The site on this target poses a mixed chemical problem. Helices and a loop present a greasy surface, with Ile6, Ile7, Leu14, Leu31, Val32 and Leu34, but polar Gln9 and Ser10 sit among these residues, and acidic Glu3 and Glu13 add negative charge. A binder has to cover the grease without leaving the polar groups unsatisfied. The target is the helix-turn-helix type 11 domain-containing protein from Enterococcus italicus. The binder is a nanobody, which reaches the site mainly through its CDR2 and CDR3 loops. Every structure and every outcome here is computed, and none has been measured.

Target sequence: MQELTIIEQSVLELIPRGGAVKRSASEIASLVGLERRDIQAVVNRLVKKGVPIVAKRDGRYIERGYYIATTEEERTKGLISLKRQQKDTEERIKLVEHADLKNWENNLKRAVSE

Starting nanobody, the first reference, numbered sequentially along the chain: QVQLQESGGGLVQAGGSLRLSCAASGRTSSTLAMGWFRKAPGKEREFVAAISLISGSTYYADSVKGRFAFSRDNAKNTVYLQMNSLKPEDTAVYYCVASKRALFALTNEDRVDYWGQGTQVTVSS

This is the structural model for those sequences.
């Protein structure tokens, strides 16, 4: 078993297994005695240690929160939002990477009328 | 409310062993962690050990790691601290503690919800 800090162990124990029940970052923070942003950081560290934590961040409050994926379906479903963010980030990088450093401004001025 | 009753303190020679017990009673269903603090003369209270009532995972202060071992009864309302290889520096009043919060909360005495009365452990050289 990978070694966990006491904070990581405390947070991990509070994250439900399976997607039927989810626990919000705010609820976890209250139960551990940390701030909400600290929970996001701890979850990231747990993911780096191999814990398949996913989140639902939209919908009604009762539907939001973290859970640990226990099936391939849950893992795939839980990653949809992150995969969209990844694609958006890749596209932005490519757009800036291929932008015309010398002429970009000229390409924008043609639409103004006289 | 939760009541904590300690037992098992006493006098022991250096190198010896003691087993502390703590029984929790009352409204224990919302308690997520139990543990021990200690107060030595001239020192501030310090965290000793904690156990998660969710998973049974244990955590120890560096000063006792490898010498003290936590366990709990199947009923989950009683915890034990086995103290081996005792040193004069372990002399203190030991307090059973509990929290409505998870394990990490017990590392900070301000987040402790319930305190026992304390039991004296004296280690003679």

Problem: The first mutant is Y59V/R101Y, with one swap in CDR2 and one in CDR3. Can a smaller aliphatic residue and an uncharged ring serve here?

Solution: This mutant ranks lower, so the reference stays. In the reference, Tyr59 packs against target Ile6, while Arg101 lies over Leu31 and Gly33. The model gives no reliable placement for either replacement. The contacts therefore don't explain the loss, and neither swap can be singled out.

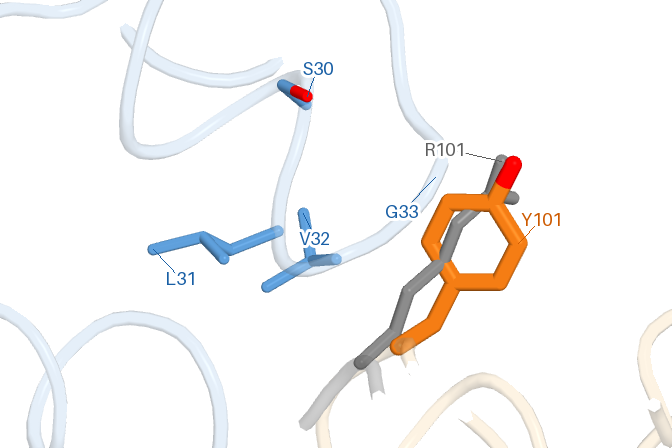
Close-up of R101Y near target Ser30, Leu31, Val32 and Gly33 (blue), with the old side chain in gray and the new one in orange. These views use one predicted model apiece and draw its polar contacts as dashes; a bond that most other predictions lack is treated as absent in the text.

Problem: The next mutant is S55G/Y59L/F104Q, two swaps in CDR2 and one in CDR3. What happens when an aromatic residue gives way to an amide?

Solution: The triple mutant is a poorer predicted binder and is set aside. Ser55 hydrogen-bonds to target Glu13, Tyr59 packs on Ile6, and Phe104 covers Ile6, Ile7, Val32 and Leu34 while its backbone hydrogen-bonds to Ser10. No dependable pose shows what replaces these contacts. Polar glutamine probably suits the greasy patch less well than phenylalanine, though the other swaps may contribute.

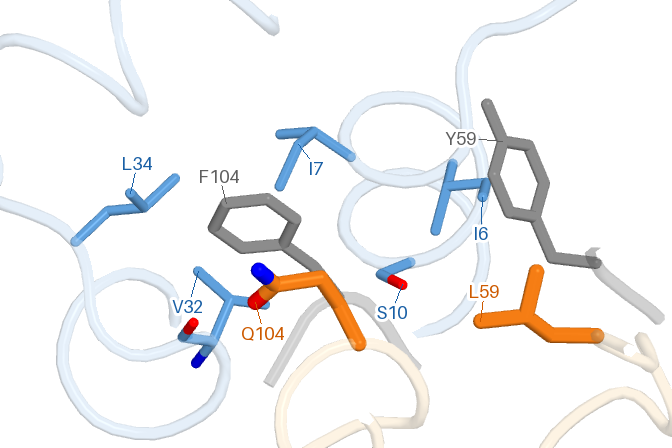
Close-up of F104Q and Y59L with target Ile6, Ile7, Ser10, Val32 and Leu34.

Problem: I54T/A105V makes a CDR2 side chain more polar and a CDR3 side chain bulkier. Does the site accept both?

Solution: The pair is predicted to be deleterious, and the reference is unchanged. Ile54 rests against target Glu13, and Ala105 makes only slight contact with Val32. The mutant's own contacts can't be read with confidence. Valine may be too bulky beside Val32, but this pair can't separate that effect from the loss of Ile54.

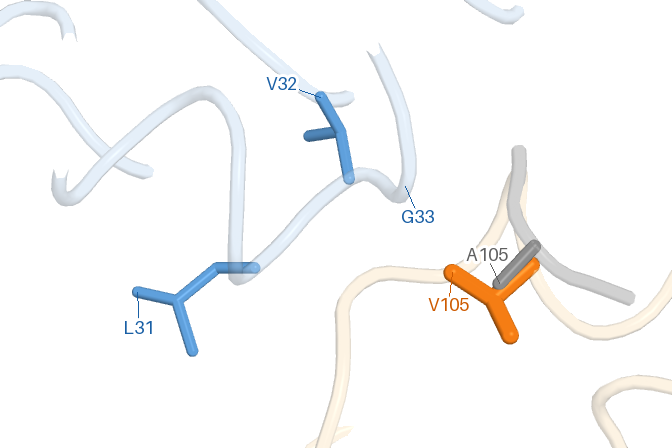
Close-up of A105V beside target Leu31, Val32 and Gly33.

Problem: Y59V/F104H revisits CDR2 position 59 and puts a more polar ring at CDR3 position 104. Is any ring enough?

Solution: The modelled interaction gets weaker, so neither swap is kept. Tyr59 loses its place against Ile6, and Phe104 its broad cover of Ile6, Ile7, Val32 and Leu34, with no trusted pose to show what follows. Histidine's polarity is a plausible handicap on this greasy surface, but Y59V changes at the same time.

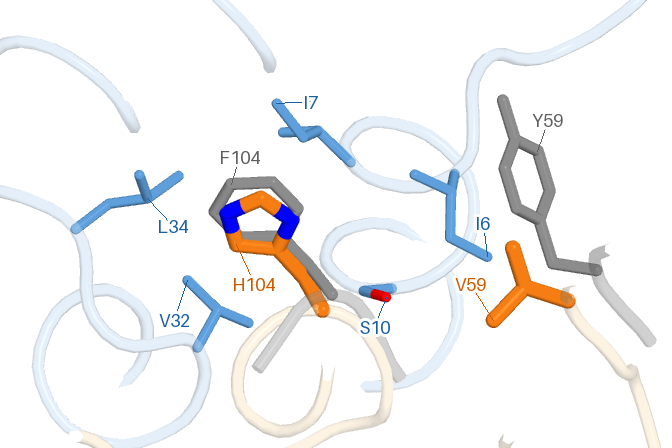
Close-up of F104H and Y59V with target Ile6, Ile7, Ser10, Val32 and Leu34.

Problem: A102Y is a single swap in CDR3, exchanging a tiny side chain for a large ring with a hydroxyl. Is extra reach worth having?

Solution: The swap is predicted to be neutral, and the reference keeps Ala102. Alanine touches target Ser10 and shares a backbone-to-backbone hydrogen bond with Leu31. Tyr102 keeps both and adds packing on Glu13 and Leu14, plus a hydrogen bond to Glu13. Elsewhere, Ser57 gains a hydrogen bond to Glu13 but leaves Gln9, Ser52 loses its bond to Glu13, and Leu103 leaves Ile6. Gains and losses may simply offset each other.

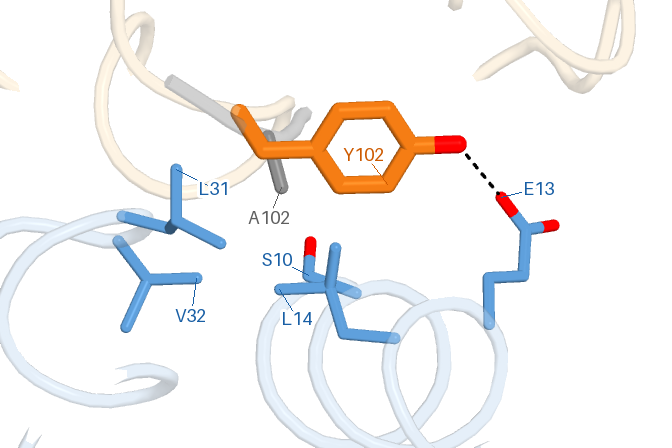
Close-up of A102Y with target Ser10, Glu13, Leu14, Leu31 and Val32.

Problem: I54Y/R101G enlarges a CDR2 side chain and removes one from CDR3. How does the interface respond?

Solution: It ranks lower, and the reference carries on. Ile54 packs on target Glu13, and Arg101 on Leu31 and Gly33. The mutant's arrangement is too uncertain to interpret. Glycine has no side chain with which to cover Leu31, a likely weakness, although I54Y could also be at fault.

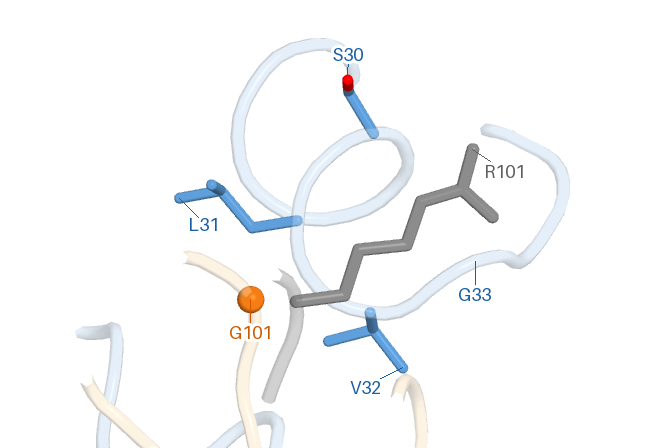
Close-up of R101G near target Ser30, Leu31, Val32 and Gly33.

Problem: Y59T/F104T replaces an aromatic residue in each of CDR2 and CDR3 with small, partly polar threonine. Can the site do without both rings?

Solution: This mutant is predicted to weaken binding and is not adopted. Tyr59 sits on target Ile6, and Phe104 spans Ile6, Ile7, Val32 and Leu34. The new contacts are not resolved with any confidence. Threonine is probably too small to cover the same greasy area, though the two positions can't be judged separately.

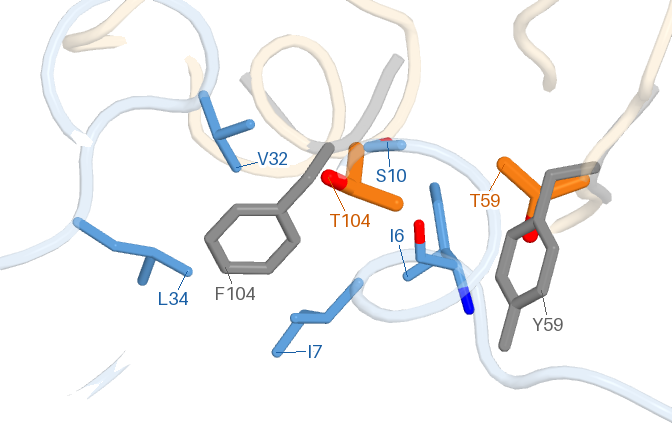
F104T and Y59T, laid onto the earlier design's pose, with target Ile6, Ile7, Ser10, Val32 and Leu34.

Problem: F104Y keeps the aromatic ring in CDR3 and adds a hydroxyl. Does that single group matter?

Solution: The swap is predicted to be beneficial, and Tyr104 enters the reference. Tyrosine packs on the same target residues as phenylalanine, Ile6, Ile7, Val32 and Leu34, and the backbone hydrogen bond to Ser10 remains. Retaining the ring fits the greasy surface, but the listed contacts don't show where the improvement comes from.

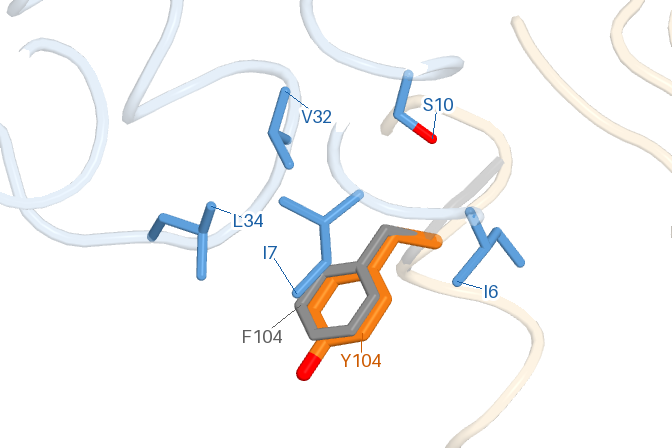
Close-up of F104Y with target Ile6, Ile7, Ser10, Val32 and Leu34.

Problem: A102Y/R111Y brings Tyr102 back, now beside Tyr104, and exchanges a CDR3 arginine for a second new tyrosine. Does the combination help?

Solution: Yes, it is a better predicted binder, and both swaps join the reference. Tyr102 packs on target Ser10, Glu13, Leu14 and Leu31, hydrogen-bonds to Glu13 and keeps the backbone pairing with Leu31. Tyr111 packs on Gly33, which Arg111 scarcely reached. Ser52 and Ile54 lose contact with Glu13, while Ala105 now meets Val32. Broader aromatic cover may explain the gain, but the pair doesn't divide the credit.

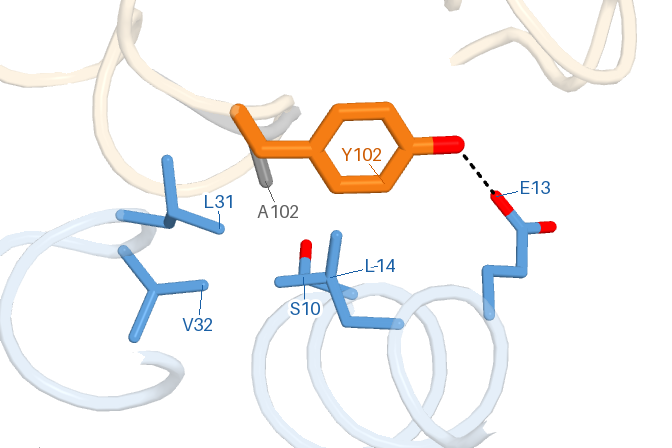
Close-up of A102Y with target Ser10, Glu13, Leu14, Leu31 and Val32.

Problem: S55K/L103T/A105Y places a positive charge in CDR2 and alters two CDR3 side chains. Does a lysine near an acidic residue pay off?

Solution: The mutant ranks far lower, and the reference holds. Ser55 hydrogen-bonds to target Glu13, Leu103 packs on Ile6, and Ala105 on Val32; what the replacements do is unclear. Threonine is smaller and more polar than leucine, so it may cover Ile6 poorly, but the blame can't be assigned among three swaps.

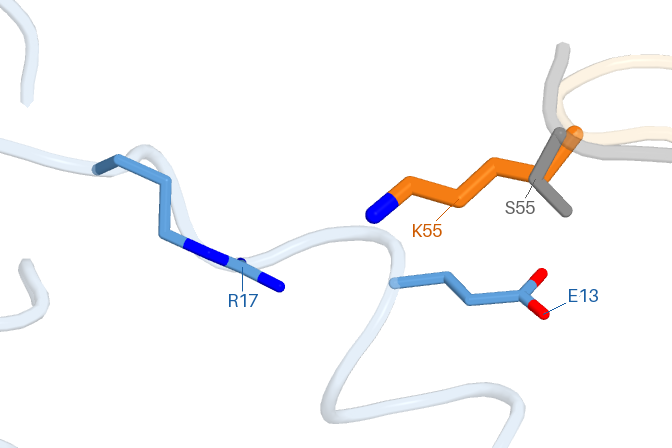
Close-up of S55K with target Glu13 and Arg17.

Problem: L32V/Y104R/A105Y trims a CDR1 residue, puts a charge at position 104 and a ring at 105. Can CDR3 be rebuilt this way?

Solution: Binding is predicted to weaken greatly, so all three swaps are dropped. Leu32 hardly meets target Leu31, whereas Tyr104 packs on Ile6, Ile7 and Leu34, and Ala105 on Val32. No believable new pose emerges. A charged arginine among those greasy residues is a likely cost, though not an isolated one.

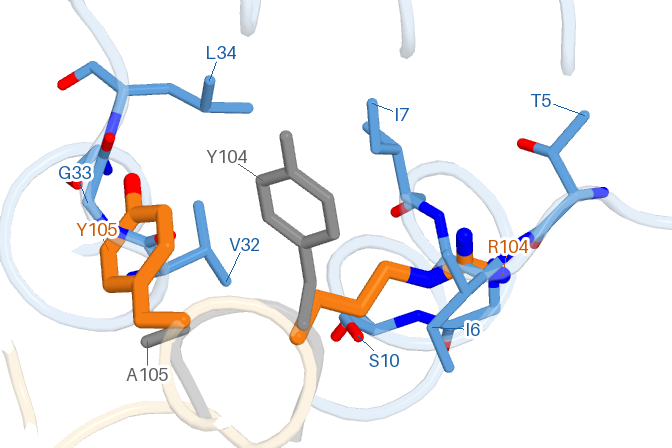
Y104R and A105Y, laid onto the earlier design's pose, with target residues including Ile6, Ile7, Ser10, Val32 and Leu34.

Problem: T58R/A105V adds a long, charged side chain in CDR2 and a modest increase in bulk in CDR3. Is either tolerated?

Solution: Together they are predicted to be strongly deleterious, and the reference remains as it was. Thr58 makes only marginal contact with target Gln9, while Ala105 packs on Val32. The mutant's contacts are not defined well enough to explain so large a drop. Added bulk at 105 may again be unwelcome, but T58R is an equal suspect.

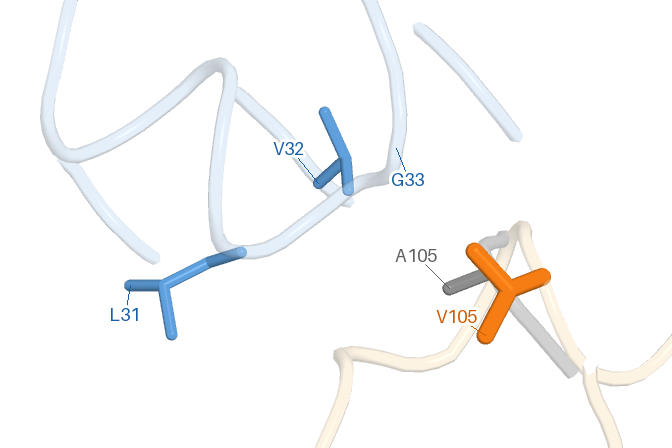
Close-up of A105V with target Leu31, Val32 and Gly33.

Problem: S55Y/Y59V/R101Y adds a ring in CDR2, shrinks its neighbour at 59 and replaces a CDR3 arginine. How do these changes work together?

Solution: The modelled interaction gets stronger, and all three swaps are carried forward. Ser55's hydrogen bond to target Glu13 gives way to packing by Tyr55. Val59 still covers Ile6. Arg101 loses a hydrogen bond to the Ser30 backbone, but Tyr101 packs on Ser30 and Leu31. Thr58's backbone now hydrogen-bonds to Gln9, and Thr107 takes over from Leu103 on Ile6. The added aromatic surface may help, though no single swap earns the credit.

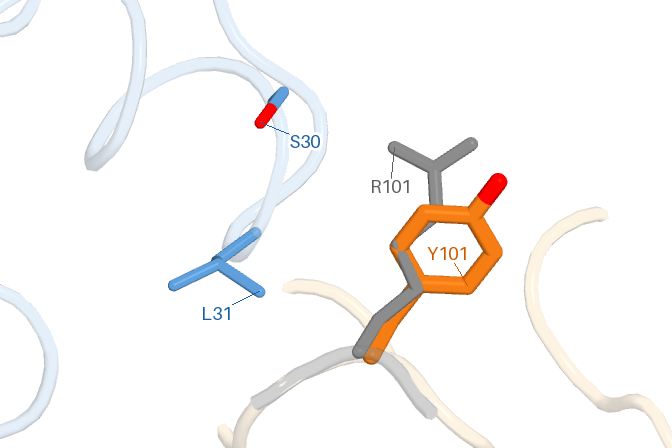
Close-up of R101Y with target Ser30 and Leu31.

Problem: L103M/Y111T makes a conservative change and a severe one, both in CDR3. What does the interface lose?

Solution: The mutant is a far poorer predicted binder, so Leu103 and Tyr111 stay. Position 103 makes the same faint contact with target Ser10 and Glu13 either way. Tyr111 packs on Gly33, but Thr111 finds no lasting partner. Tyr101 shifts from Leu31 to Gly33, Tyr102 also leaves Leu31, and Ala105 leaves Val32. Threonine is probably too small to fill tyrosine's place, although L103M is not cleared.

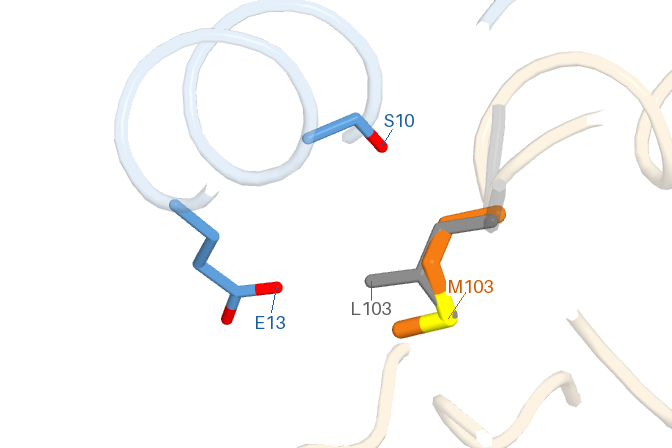
Close-up of L103M with target Ser10 and Glu13.

Problem: S52T/Y55G/Y101H changes two CDR2 residues and one in CDR3. Are the recently added rings dispensable?

Solution: The prediction is a large loss, and the reference is retained. Ser52 has no stable target contact, but Tyr55 packs on Glu13, and Tyr101 on Ser30 and Leu31. The model can't place the replacements securely. Glycine offers no side chain to cover Glu13, which may contribute, but the three swaps are not separated.

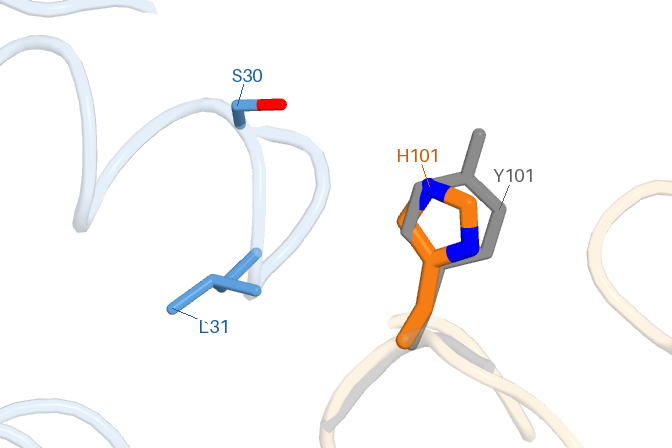
Close-up of Y101H with target Ser30 and Leu31.

Problem: Y102R is a single swap that puts a positive charge in CDR3 near target Glu13. Can charge replace an aromatic ring?

Solution: It ranks far lower, and Tyr102 is kept. Tyrosine packs on Ser10, Glu13, Leu14 and Leu31, hydrogen-bonds to Glu13 and pairs with Leu31 through the backbone. Arginine's contacts can't be determined reliably. Its charge probably suits Leu14 and Leu31 poorly, and any attraction to Glu13 doesn't appear to compensate.

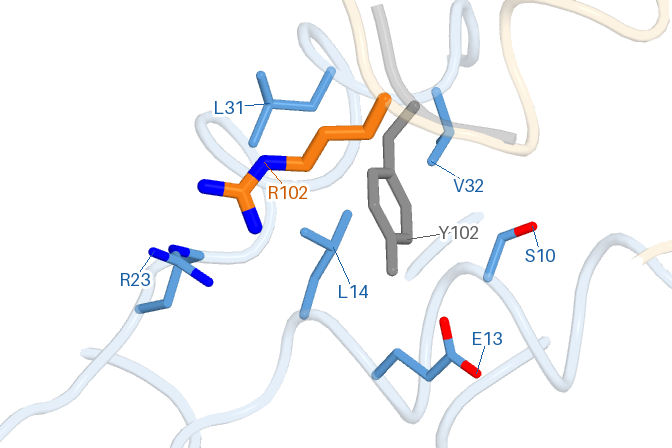
Y102R, laid onto the earlier design's pose, with target Ser10, Glu13, Leu14, Arg23, Leu31 and Val32.

The overall best is the mutant that brings in S55Y/Y59V/R101Y on top of F104Y and A102Y/R111Y. It is predicted to bind far better than the starting nanobody, and its modelled interface carries moderate confidence.

Final nanobody: QVQLQESGGGLVQAGGSLRLSCAASGRTSSTLAMGWFRKAPGKEREFVAAISLIYGSTVYADSVKGRFAFSRDNAKNTVYLQMNSLKPEDTAVYYCVASKYYLYALTNEDYVDYWGQGTQVTVSS

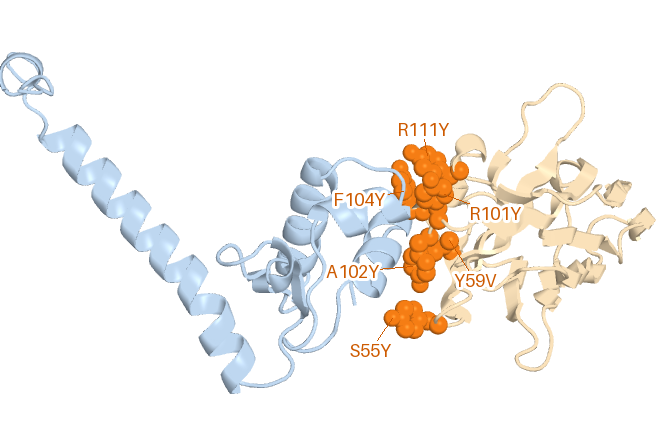
The whole final complex, with the target in pale blue, the nanobody in pale orange and the side chains that differ from the start as orange spheres.

What the predictions favor is a CDR3 rich in tyrosine. Position 104 wants a large ring against target Ile6, Ile7 and Leu34: tyrosine outranks phenylalanine, while every mutant with glutamine, histidine, threonine or arginine there falls. Position 102 favors tyrosine over arginine, although A102Y alone is neutral in the starting design. Tyr111 on Gly33 and Tyr101 on Ser30 and Leu31 belong to improved combinations, yet R101Y also appears in a losing pair, so its value may depend on its surroundings.

In CDR2, Tyr55 covers Glu13 and Val59 covers Ile6 in the best design, but Y59V also features in two weaker mutants. Thr58 contributes a backbone hydrogen bond to Gln9, Ser57 hydrogen-bonds to Glu13, and framework Lys65 forms a salt bridge with Glu3. It seems wise to keep Ala105 small, since all four mutants with valine or tyrosine there rank lower, though always alongside other swaps. The clearest thing to avoid is arginine at 102; arginine at 104 looks equally unpromising, but was tried only in combination.